Engineer: The target is an archaeal ParE toxin from the parDE type II toxin-antitoxin system: MTNYKVLVSQTAAKELRVLEKSLQDRIKERLRGLSKDPINSTGRLDVKKLSGTGRNYSRLMVGDYRVIFFVDGMKIKVVRIAKRSDVYSWLD

The starting binder is an antibody Fv: VH: QVQLVQSGAEVKKPGASVKVSCKASGYTFLAYYMHWVRQAPGQGLEWMGTIDPNSGSTNYAQKFQGRVSMTRDTSTSTVYMELSSLRYEDTAVYYCARLEEYGGWVSWIGLDEVEDYWGQGTLVTVSS VL: QSVLTQPASVSGSPGQSITISCTGTSSEVGRLNSVSWYQQHPGKAPKLMIYEVSKRPSGVSSRFSGSKSGNTASLTISGLQAEDEADYYCFSYAGIDIYVFGGGTKLTVL

Co-folded model of the target and the binder:
Amino acid sequence: MTNYKVLVSQTAAKELRVLEKSLQDRIKERLRGLSKDPINSTGRLDVKKLSGTGRNYSRLMVGDYRVIFFVDGMKIKVVRIAKRSDVYSWLD
Amino acid sequence: QVQLVQSGAEVKKPGASVKVSCKASGYTFLAYYMHWVRQAPGQGLEWMGTIDPNSGSTNYAQKFQGRVSMTRDTSTSTVYMELSSLRYEDTAVYYCARLEEYGGWVSWIGLDEVEDYWGQGTLVTVSS
Amino acid sequence: QSVLTQPASVSGSPGQSITISCTGTSSEVGRLNSVSWYQQHPGKAPKLMIYEVSKRPSGVSSRFSGSKSGNTASLTISGLQAEDEADYYCFSYAGIDIYVFGGGTKLTVL
Repeated sequence: MTNYKVLVSQTAAKELRVLEKSLQDRIKERLRGLSKDPINSTGRLDVKKLSGTGRNYSRLMVGDYRVIFFVDGMKIKVVRIAKRSDVYSWLD
Repeated sequence: QVQLVQSGAEVKKPGASVKVSCKASGYTFLAYYMHWVRQAPGQGLEWMGTIDPNSGSTNYAQKFQGRVSMTRDTSTSTVYMELSSLRYEDTAVYYCARLEEYGGWVSWIGLDEVEDYWGQGTLVTVSS
Repeated sequence: QSVLTQPASVSGSPGQSITISCTGTSSEVGRLNSVSWYQQHPGKAPKLMIYEVSKRPSGVSSRFSGSKSGNTASLTISGLQAEDEADYYCFSYAGIDIYVFGGGTKLTVL
């Protein structure tokens, strides 16, 4: 079975590490699912494309948090993990 | 299950070129960088360069700029390292390796097993 | 362009703890949380012992630990055993997909 490699920015890694353990585990499990189905063909993940950023970002929702990522070849690159309001401020 | 299988030993004369192959299996070839590392007899490990098999993009150590070329064939999951203008000092074992390092990006812990994989090494001897 | 400096050799007796240092410029080691440590026995390919400064791959003994302070990374081996006799290399990202190995440290178990 083909898995995409998941890479996380230094910023996103720090953002993940300050979250409660249960939320960290949920985010990790969702990213594991994404690595096996990066286009979300099964529809099991809460993924949407983000427009207007100049790069092809998508977001994965986990509770109140958004995992912002893009696909680069066979790699999933996570740039941010933050609450909805925080995410929109940096996209500008 | 991951395997990196390299081409056999080579003997070359100074000034010649050598091309070493590394065939990958047991994992998603396009998802991981491939590194080349050499080790002269009795010496330390020396990083030569990396290739992204997906794009073909390469980065080389400054010492090898202009003499090294790394390529890949995605249909056979094979990477190649060619070193030209060989000198006696290029006598070494050359390794391909899938290393746990991703250009400043953090590898995701718990999604993949964290392991490096090394080819068996290819001895290149440069002699008259 | 930068060099990771390791001592050429260290030695210890069985059961002791030893530490191998790896010192670079502040821009390479001090800013990156990606320093790795490799063990190499004679005639064999290197084996990853520590990644991301202090993390152990599955199957690596807890006797091996890593840390960083300033621009120096350290590998510590506790409860030294004869099979730990090997060469040890630090490895780090050196900017824009450029990497470097330290010069290596020969560990002798006396």

Which site are we discussing?

Analyst: A surface formed by the target's strands around K5 to V8 and K75 to V79, with nearby loops and helices. All structures and outcomes are computed, inferred from how a prediction model rates each interface. Numbering runs sequentially along each chain. Binder residues are marked heavy or light, and unmarked residues are the target's. The reference is the best design so far, initially the starting Fv, which has no reliable pose.

Engineer: The first candidate is heavy A31P+N54K+W105D+V106T, across all three heavy CDRs, with no known contacts to lose. Does it sacrifice binding strength?

Analyst: Yes, predicted strength drops. The pose stays uncertain, so contacts cannot explain why.

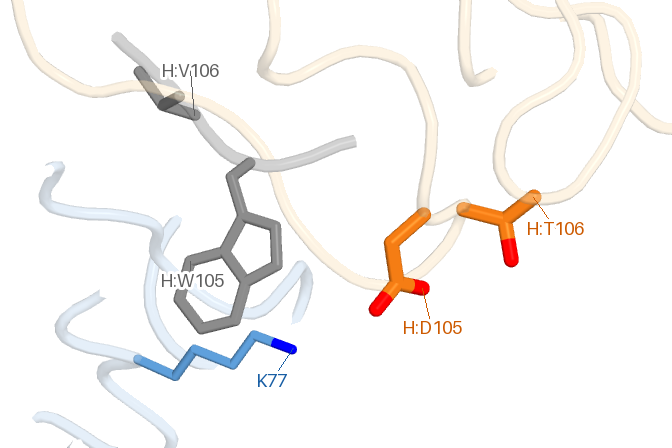
Heavy W105D+V106T, overlaid near target K77, with old side chains gray, new ones orange and target residues blue. The close-ups each come from a single predicted structure, whose polar contacts are dashed; some don't hold up in repeat predictions, and the text doesn't count them.

Engineer: Does heavy L30T+W105Y+W108D+G110S, in CDR-H1 and CDR-H3, make the starting Fv stickier?

Analyst: No, it is modelled as less sticky. It removes considerable hydrophobic surface, but without a trustworthy pose that is only a possible cause.

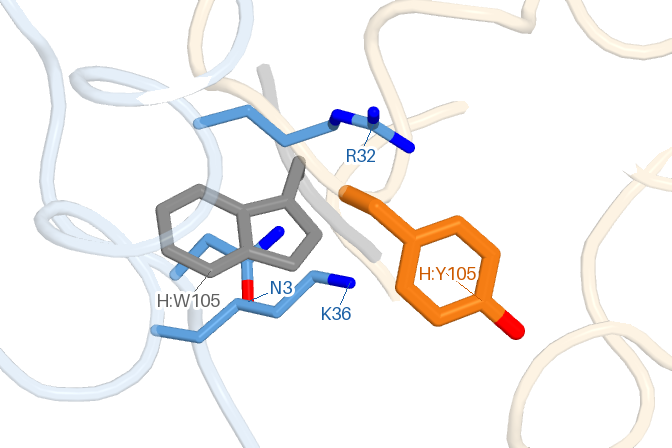
Heavy W105Y, overlaid near target N3, R32 and K36.

Engineer: With heavy S107F alone, at a CDR-H3 position with no established partner, does the binder attach better?

Analyst: No, it is predicted to attach less well. The added ring brings no definite pose, and the reference stands.

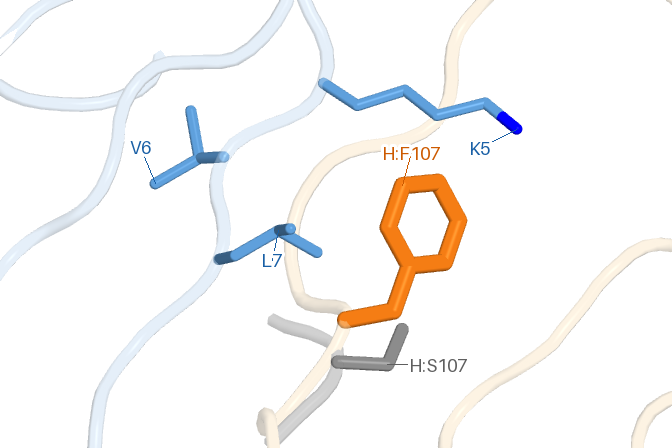
Heavy S107F beside target K5, V6 and L7.

Engineer: Light I96D puts an acid in CDR-L3, where the isoleucine has no known contact. Is that likely to harm binding?

Analyst: No, the prediction is that it helps, and this becomes the reference. A pose emerges, although light D96 makes no lasting contact with the target. The benefit may be indirect, through loop shape or overall charge.

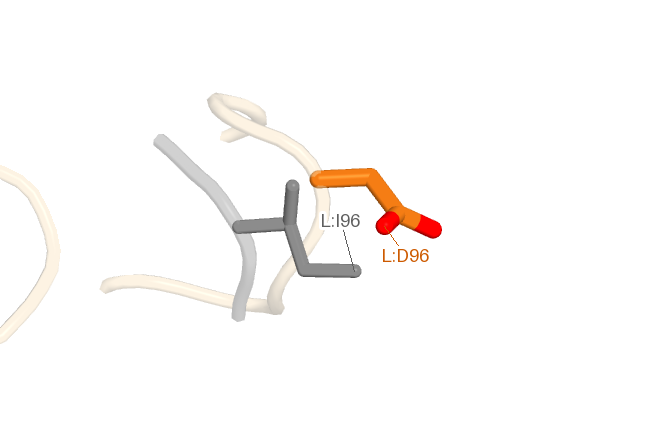
Light I96D, with no target residue close enough to draw.

Engineer: In that pose, heavy V106 in CDR-H3 hydrogen-bonds to V8, backbone to backbone. If heavy V106R were built, would it beat the reference?

Analyst: Probably not; it is expected to fall short. The pose becomes uncertain again. Arginine can make the same backbone bond, so that contact does not explain the loss.

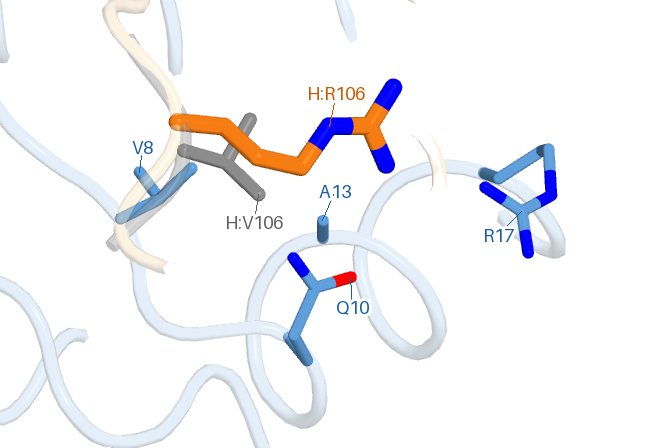
Heavy V106R near target V8, Q10, A13 and R17.

Engineer: Now take heavy A31P+Y33D+V106R. In CDR-H1, heavy A31 rests against M74 and heavy Y33 against K75. Does this combination improve or spoil binding?

Analyst: It improves predicted binding greatly and becomes the reference. Heavy D33 forms a salt bridge with K75, and heavy P31 keeps M74, which heavy N54 now touches too. Heavy R106 retains the V8 bond and reaches Q10.

Since the arginine lost on its own, the CDR-H1 swaps seem to make the difference. Pairing an acid with the lysine is a plausible reason, but proline may also stiffen the loop, and their effects cannot be separated.

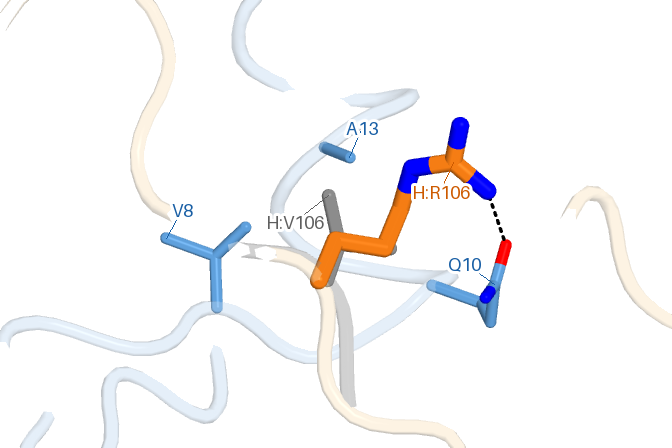
Heavy V106R beside target V8, Q10 and A13.

Engineer: Heavy Y32, in CDR-H1, lies against K5. Does heavy Y32K sacrifice strength?

Analyst: Yes, the computed loss is large, and the pose is no longer reliable. A ring can lie along a lysine's hydrocarbon stem, whereas another lysine probably repels it.

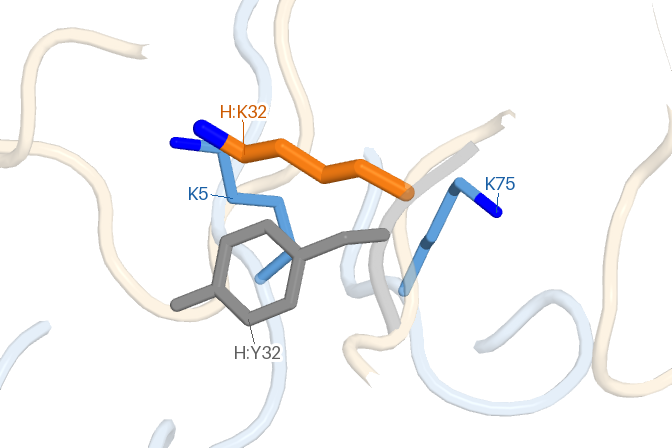
Heavy Y32K, overlaid near target K5 and K75.

Engineer: Heavy D33E+R106N+S107E alters the K75 salt bridge, the residue touching V8 and Q10, and a serine hydrogen-bonded to K5. Is the result stickier?

Analyst: No, it is predicted to be far less sticky, with no dependable pose. Glutamate keeps the charge at heavy 33 but adds length, and it may crowd heavy 107. No single swap can be blamed.

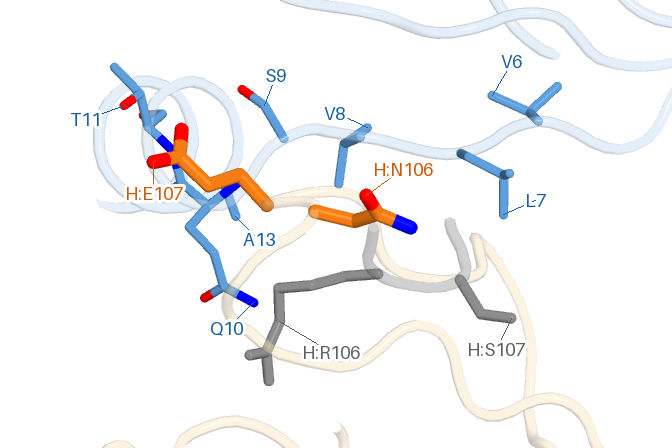
Heavy R106N+S107E, overlaid near target V6 to T11 and A13.

Engineer: Heavy W105, in CDR-H3, covers L7, V8, S9, F70, K77 and V79. Does the binder attach better after heavy W105F?

Analyst: No, it attaches less well in the model. Phenylalanine keeps that patch except for F70. Further along the loop, heavy G110 loses its hydrogen bond to R32, heavy L111 leaves V6, and heavy D112 loses its salt bridge with K5. The larger ring probably fills the patch better and helps seat the whole loop.

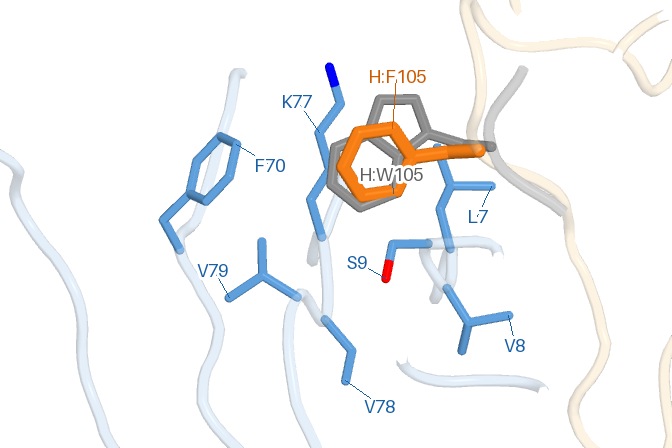
Heavy W105F among target L7, V8, S9, F70, K77, V78 and V79.

Engineer: Heavy S107 hydrogen-bonds to K5, and heavy L111 sits against V6 and R32. Is heavy S107D+L111I likely to be harmful?

Analyst: Yes, harm is predicted. Heavy D107 gains a salt bridge with K5, and heavy I109 now meets V6, K28 and L31. However, heavy I111 keeps only R32, and heavy G110 loses its bond to that arginine. The loop seems to settle differently, at a cost the new charge pair does not cover.

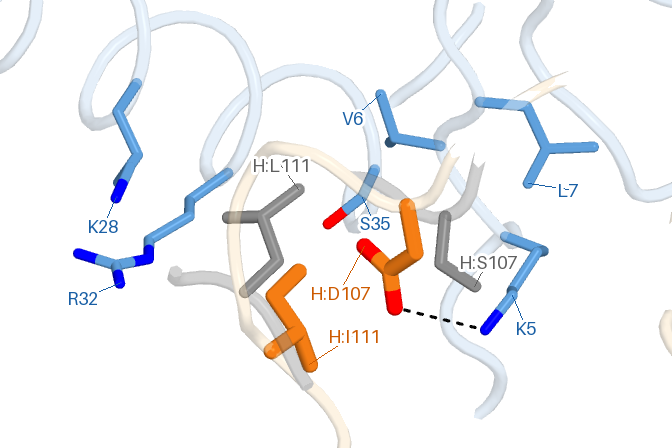
Heavy S107D+L111I near target K5, V6, L7, K28, R32 and S35.

Engineer: Consider heavy P31L+D33Q+N54Y+Y102L. Heavy P31 and heavy N54 touch M74, heavy D33 pairs with K75, and heavy Y102 contacts K5, L7 and K75. Would this candidate beat the reference?

Analyst: Probably not; it is expected to fall far short, without a convincing pose. It removes both an acid and a ring from beside K75, which could account for the drop, though the swaps are not tested separately.

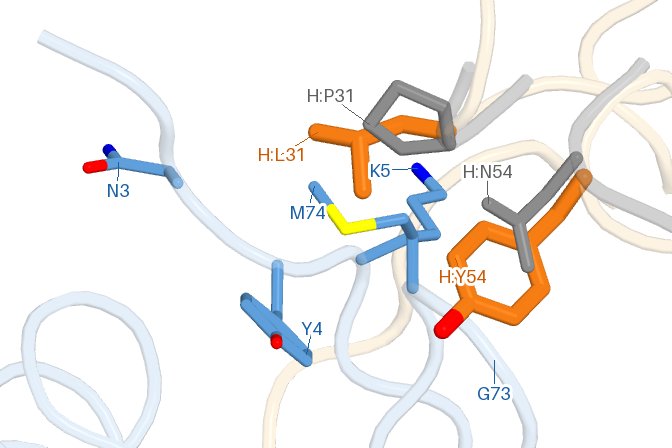
Heavy P31L+N54Y, overlaid near target N3, Y4, K5, G73 and M74.

Engineer: Next is heavy D33M+Y102F+D112A with light L32F. The acids pair with K75 and K5 respectively, the tyrosine touches both lysines and L7, and light L32 touches Q10. Does this improve or spoil binding?

Analyst: It badly spoils predicted binding, and the pose becomes uncertain. Stripping acidic partners from both lysines is a reasonable suspect, but the phenylalanines may contribute.

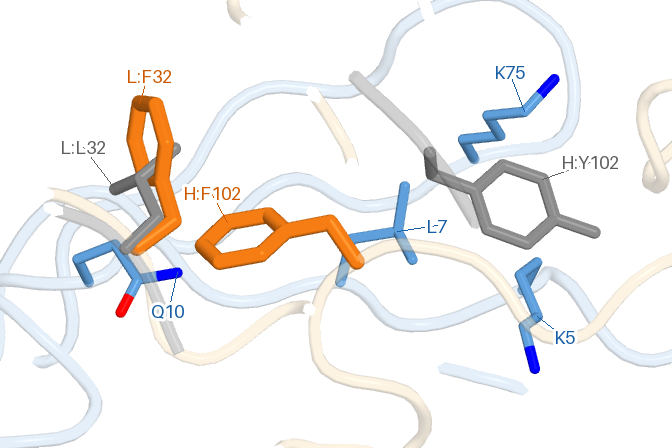
Heavy Y102F and light L32F, overlaid near target K5, L7, Q10 and K75.

Engineer: Neither heavy V114 in CDR-H3 nor light Y93 in CDR-L3 consistently touches the target. Does heavy V114P with light Y93L sacrifice strength?

Analyst: No, computed strength improves, and both swaps enter the reference. Neither new residue makes a stable target contact, though heavy P31 now reaches K5. They may help shape the loops, but the contacts say little about how.

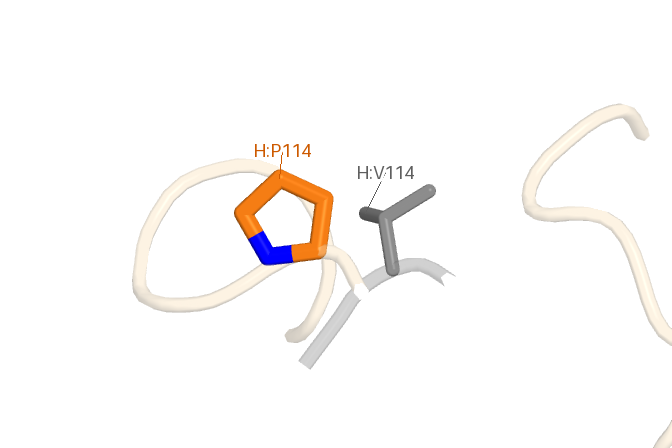
Heavy V114P, with no target residue within drawing range.

Engineer: Heavy S107 still hydrogen-bonds to K5. Does heavy S107Q make the binder stickier?

Analyst: No, it is modelled as much less sticky. Glutamine leans on K5 without the hydrogen bond, and a new backbone hydrogen bond between light N33 and Q10 does not compensate. Every replacement here so far is larger than serine and appears in a losing candidate, which suggests limited room.

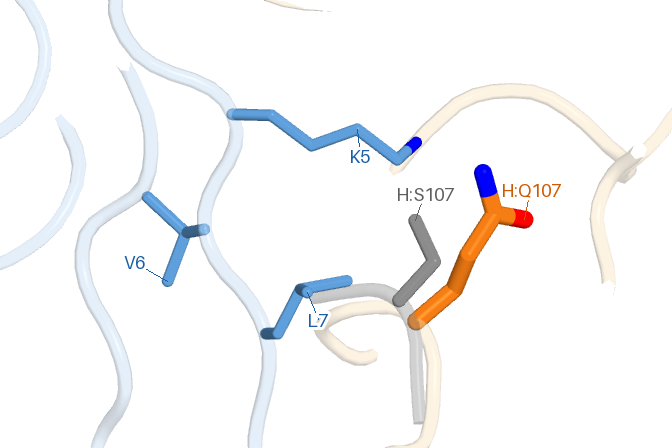
Heavy S107Q beside target K5, V6 and L7.

Engineer: Now heavy N54F+E100D+W108R with light N33D. Heavy N54, in CDR-H2, touches M74, heavy E100 forms a salt bridge with K5, and light N33 grazes Q10. Heavy W108 bonds to the V6 backbone and nestles among V6, V8, L16, K28 and L31. Does the binder attach better?

Analyst: Yes, it is predicted to attach better, and this becomes the reference. Heavy F54 covers G73 and M74, and heavy D100 keeps the salt bridge. Heavy R108 and light D33 have no persistent target contact, and heavy W105 loses V79.

Meanwhile, heavy I109 gains a backbone hydrogen bond to K28, and heavy L111 gains one to R32 along with packing against K28. The loop apparently finds another grip on that helix, making the tryptophan at heavy 108 dispensable here. The credit belongs to the set.

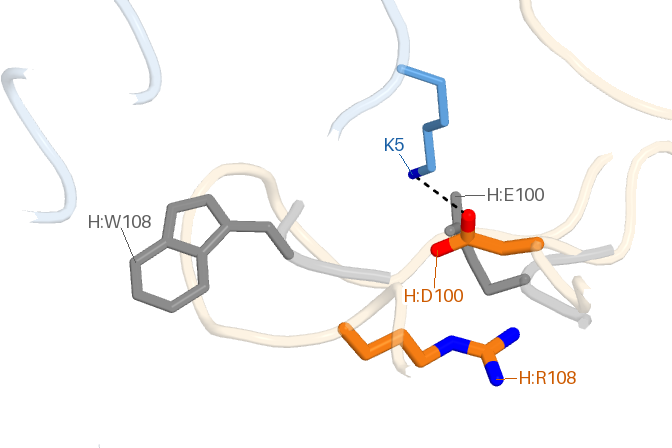
Heavy W108R+E100D, overlaid near target K5.

Engineer: Is heavy F54Y, adding a hydroxyl to the ring over G73 and M74, likely to be harmful?

Analyst: No, it is predicted to be neutral, so the reference keeps phenylalanine. Tyrosine covers the same residues, suggesting that the hydroxyl matters little. Heavy W105 regains V79 and heavy R106 touches A13, with no clear benefit.

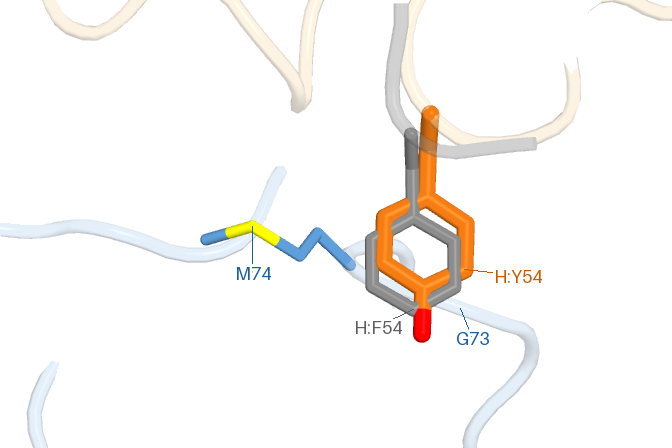
Heavy F54Y beside target G73 and M74.

Engineer: Heavy Y102 contacts K5, L7 and K75, heavy R106 bonds to the V8 backbone, and heavy S107 now only brushes K5, V6 and L7. If heavy Y102W+R106Y+S107E were built, would it beat the reference?

Analyst: Probably not; the prediction puts it far behind. Heavy W102 loses K75, and the loop appears to slip by one residue. Heavy Y106 takes over L7, V8, S9 and K77, while heavy W105 leaves L7, V8 and F70 and bonds to the Q10 backbone. Heavy E107 inherits the V8 bond, touches Q10 and A13, and forms a salt bridge with R17. These new contacts apparently cannot make up for displacing the tryptophan.

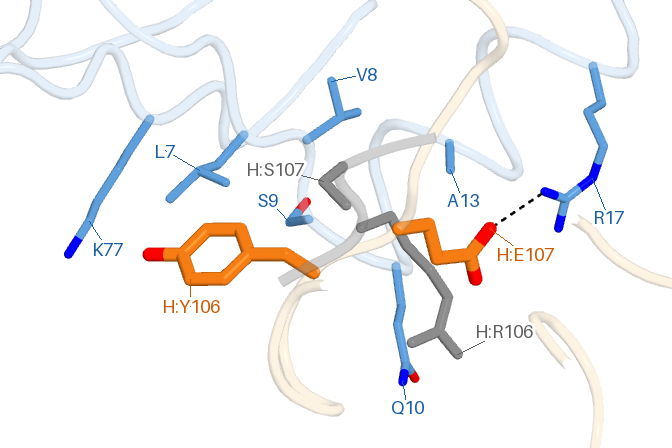
Heavy R106Y+S107E near target L7, V8, S9, Q10, A13, R17 and K77.

Engineer: Take heavy Y32I+I109L+G110R+L111Y. Heavy Y32 touches K5, and heavy I109 touches V8 and hydrogen-bonds to K28. Heavy G110 and heavy L111 make backbone hydrogen bonds to R32, with the leucine also against V6, K28, L31 and R32. Does this improve or spoil binding?

Analyst: It spoils predicted binding severely, leaving no credible pose. Replacing glycine with arginine may restrict the backbone and repel R32, and tyrosine may overfill the leucine's space. The lost ring beside K5 could matter too.

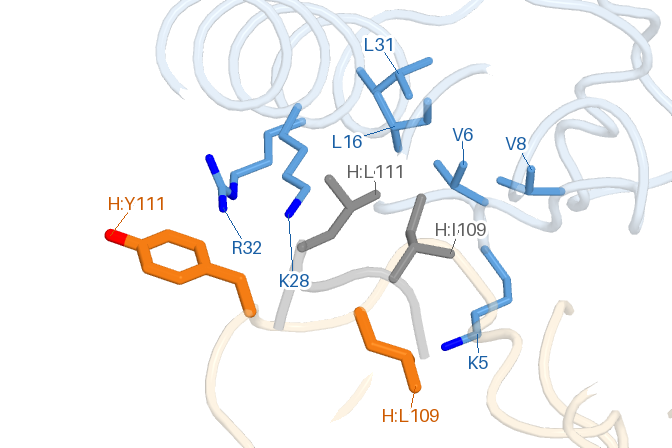
Heavy L111Y+I109L, overlaid near target K5, V6, V8, L16, K28, L31 and R32.

Engineer: Which design comes out best overall?

Analyst: The one carrying heavy A31P+Y33D+N54F+E100D+V106R+W108R+V114P and light N33D+Y93L+I96D. It is predicted to bind far better than the starting Fv, with a confidently modelled interface: VH: QVQLVQSGAEVKKPGASVKVSCKASGYTFLPYDMHWVRQAPGQGLEWMGTIDPFSGSTNYAQKFQGRVSMTRDTSTSTVYMELSSLRYEDTAVYYCARLDEYGGWRSRIGLDEPEDYWGQGTLVTVSS VL: QSVLTQPASVSGSPGQSITISCTGTSSEVGRLDSVSWYQQHPGKAPKLMIYEVSKRPSGVSSRFSGSKSGNTASLTISGLQAEDEADYYCFSLAGDDIYVFGGGTKLTVL

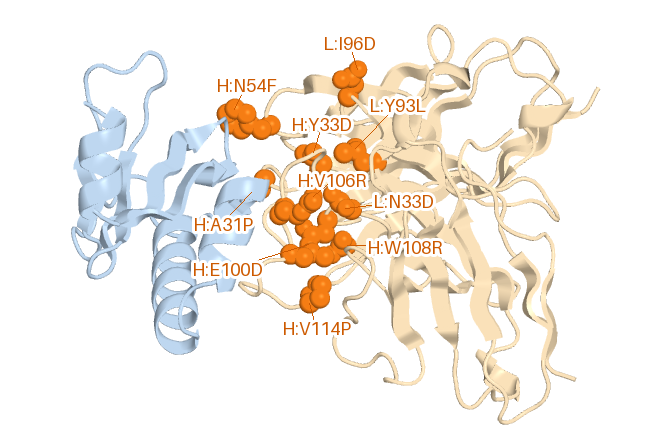
The final complex, with the target pale blue, the binder pale orange and side chains that differ from the start as orange spheres.

Engineer: What does this target want from a binder?

Analyst: The predictions favor an interface carried by the heavy chain, with acids and rings around the target's lysines. Heavy D33 and heavy D52 pair with K75, and heavy D100 pairs with K5. Heavy Y32 lies against K5, and heavy Y102 spans both lysines. Heavy L30, heavy P31 and heavy F54 give M74 nonpolar company, with tyrosine serving equally well at heavy 54.

In CDR-H3, they favor tryptophan at heavy 105 over L7 and F70, a backbone bond from heavy 106 to V8, and a small serine at heavy 107. Heavy I109, heavy G110 and heavy L111 hold the helix at K28 and R32 through backbone hydrogen bonds and aliphatic packing. Light-chain positions away from the target can help too, as light D96 suggests.

They disfavor a positive charge at heavy 32, a smaller ring at heavy 105, added bulk at heavy 107, and combinations that remove the lysines' acidic partners or shift CDR-H3 along the strand. Light K55 remains close to the like-charged R17, a possible weakness that no candidate tests.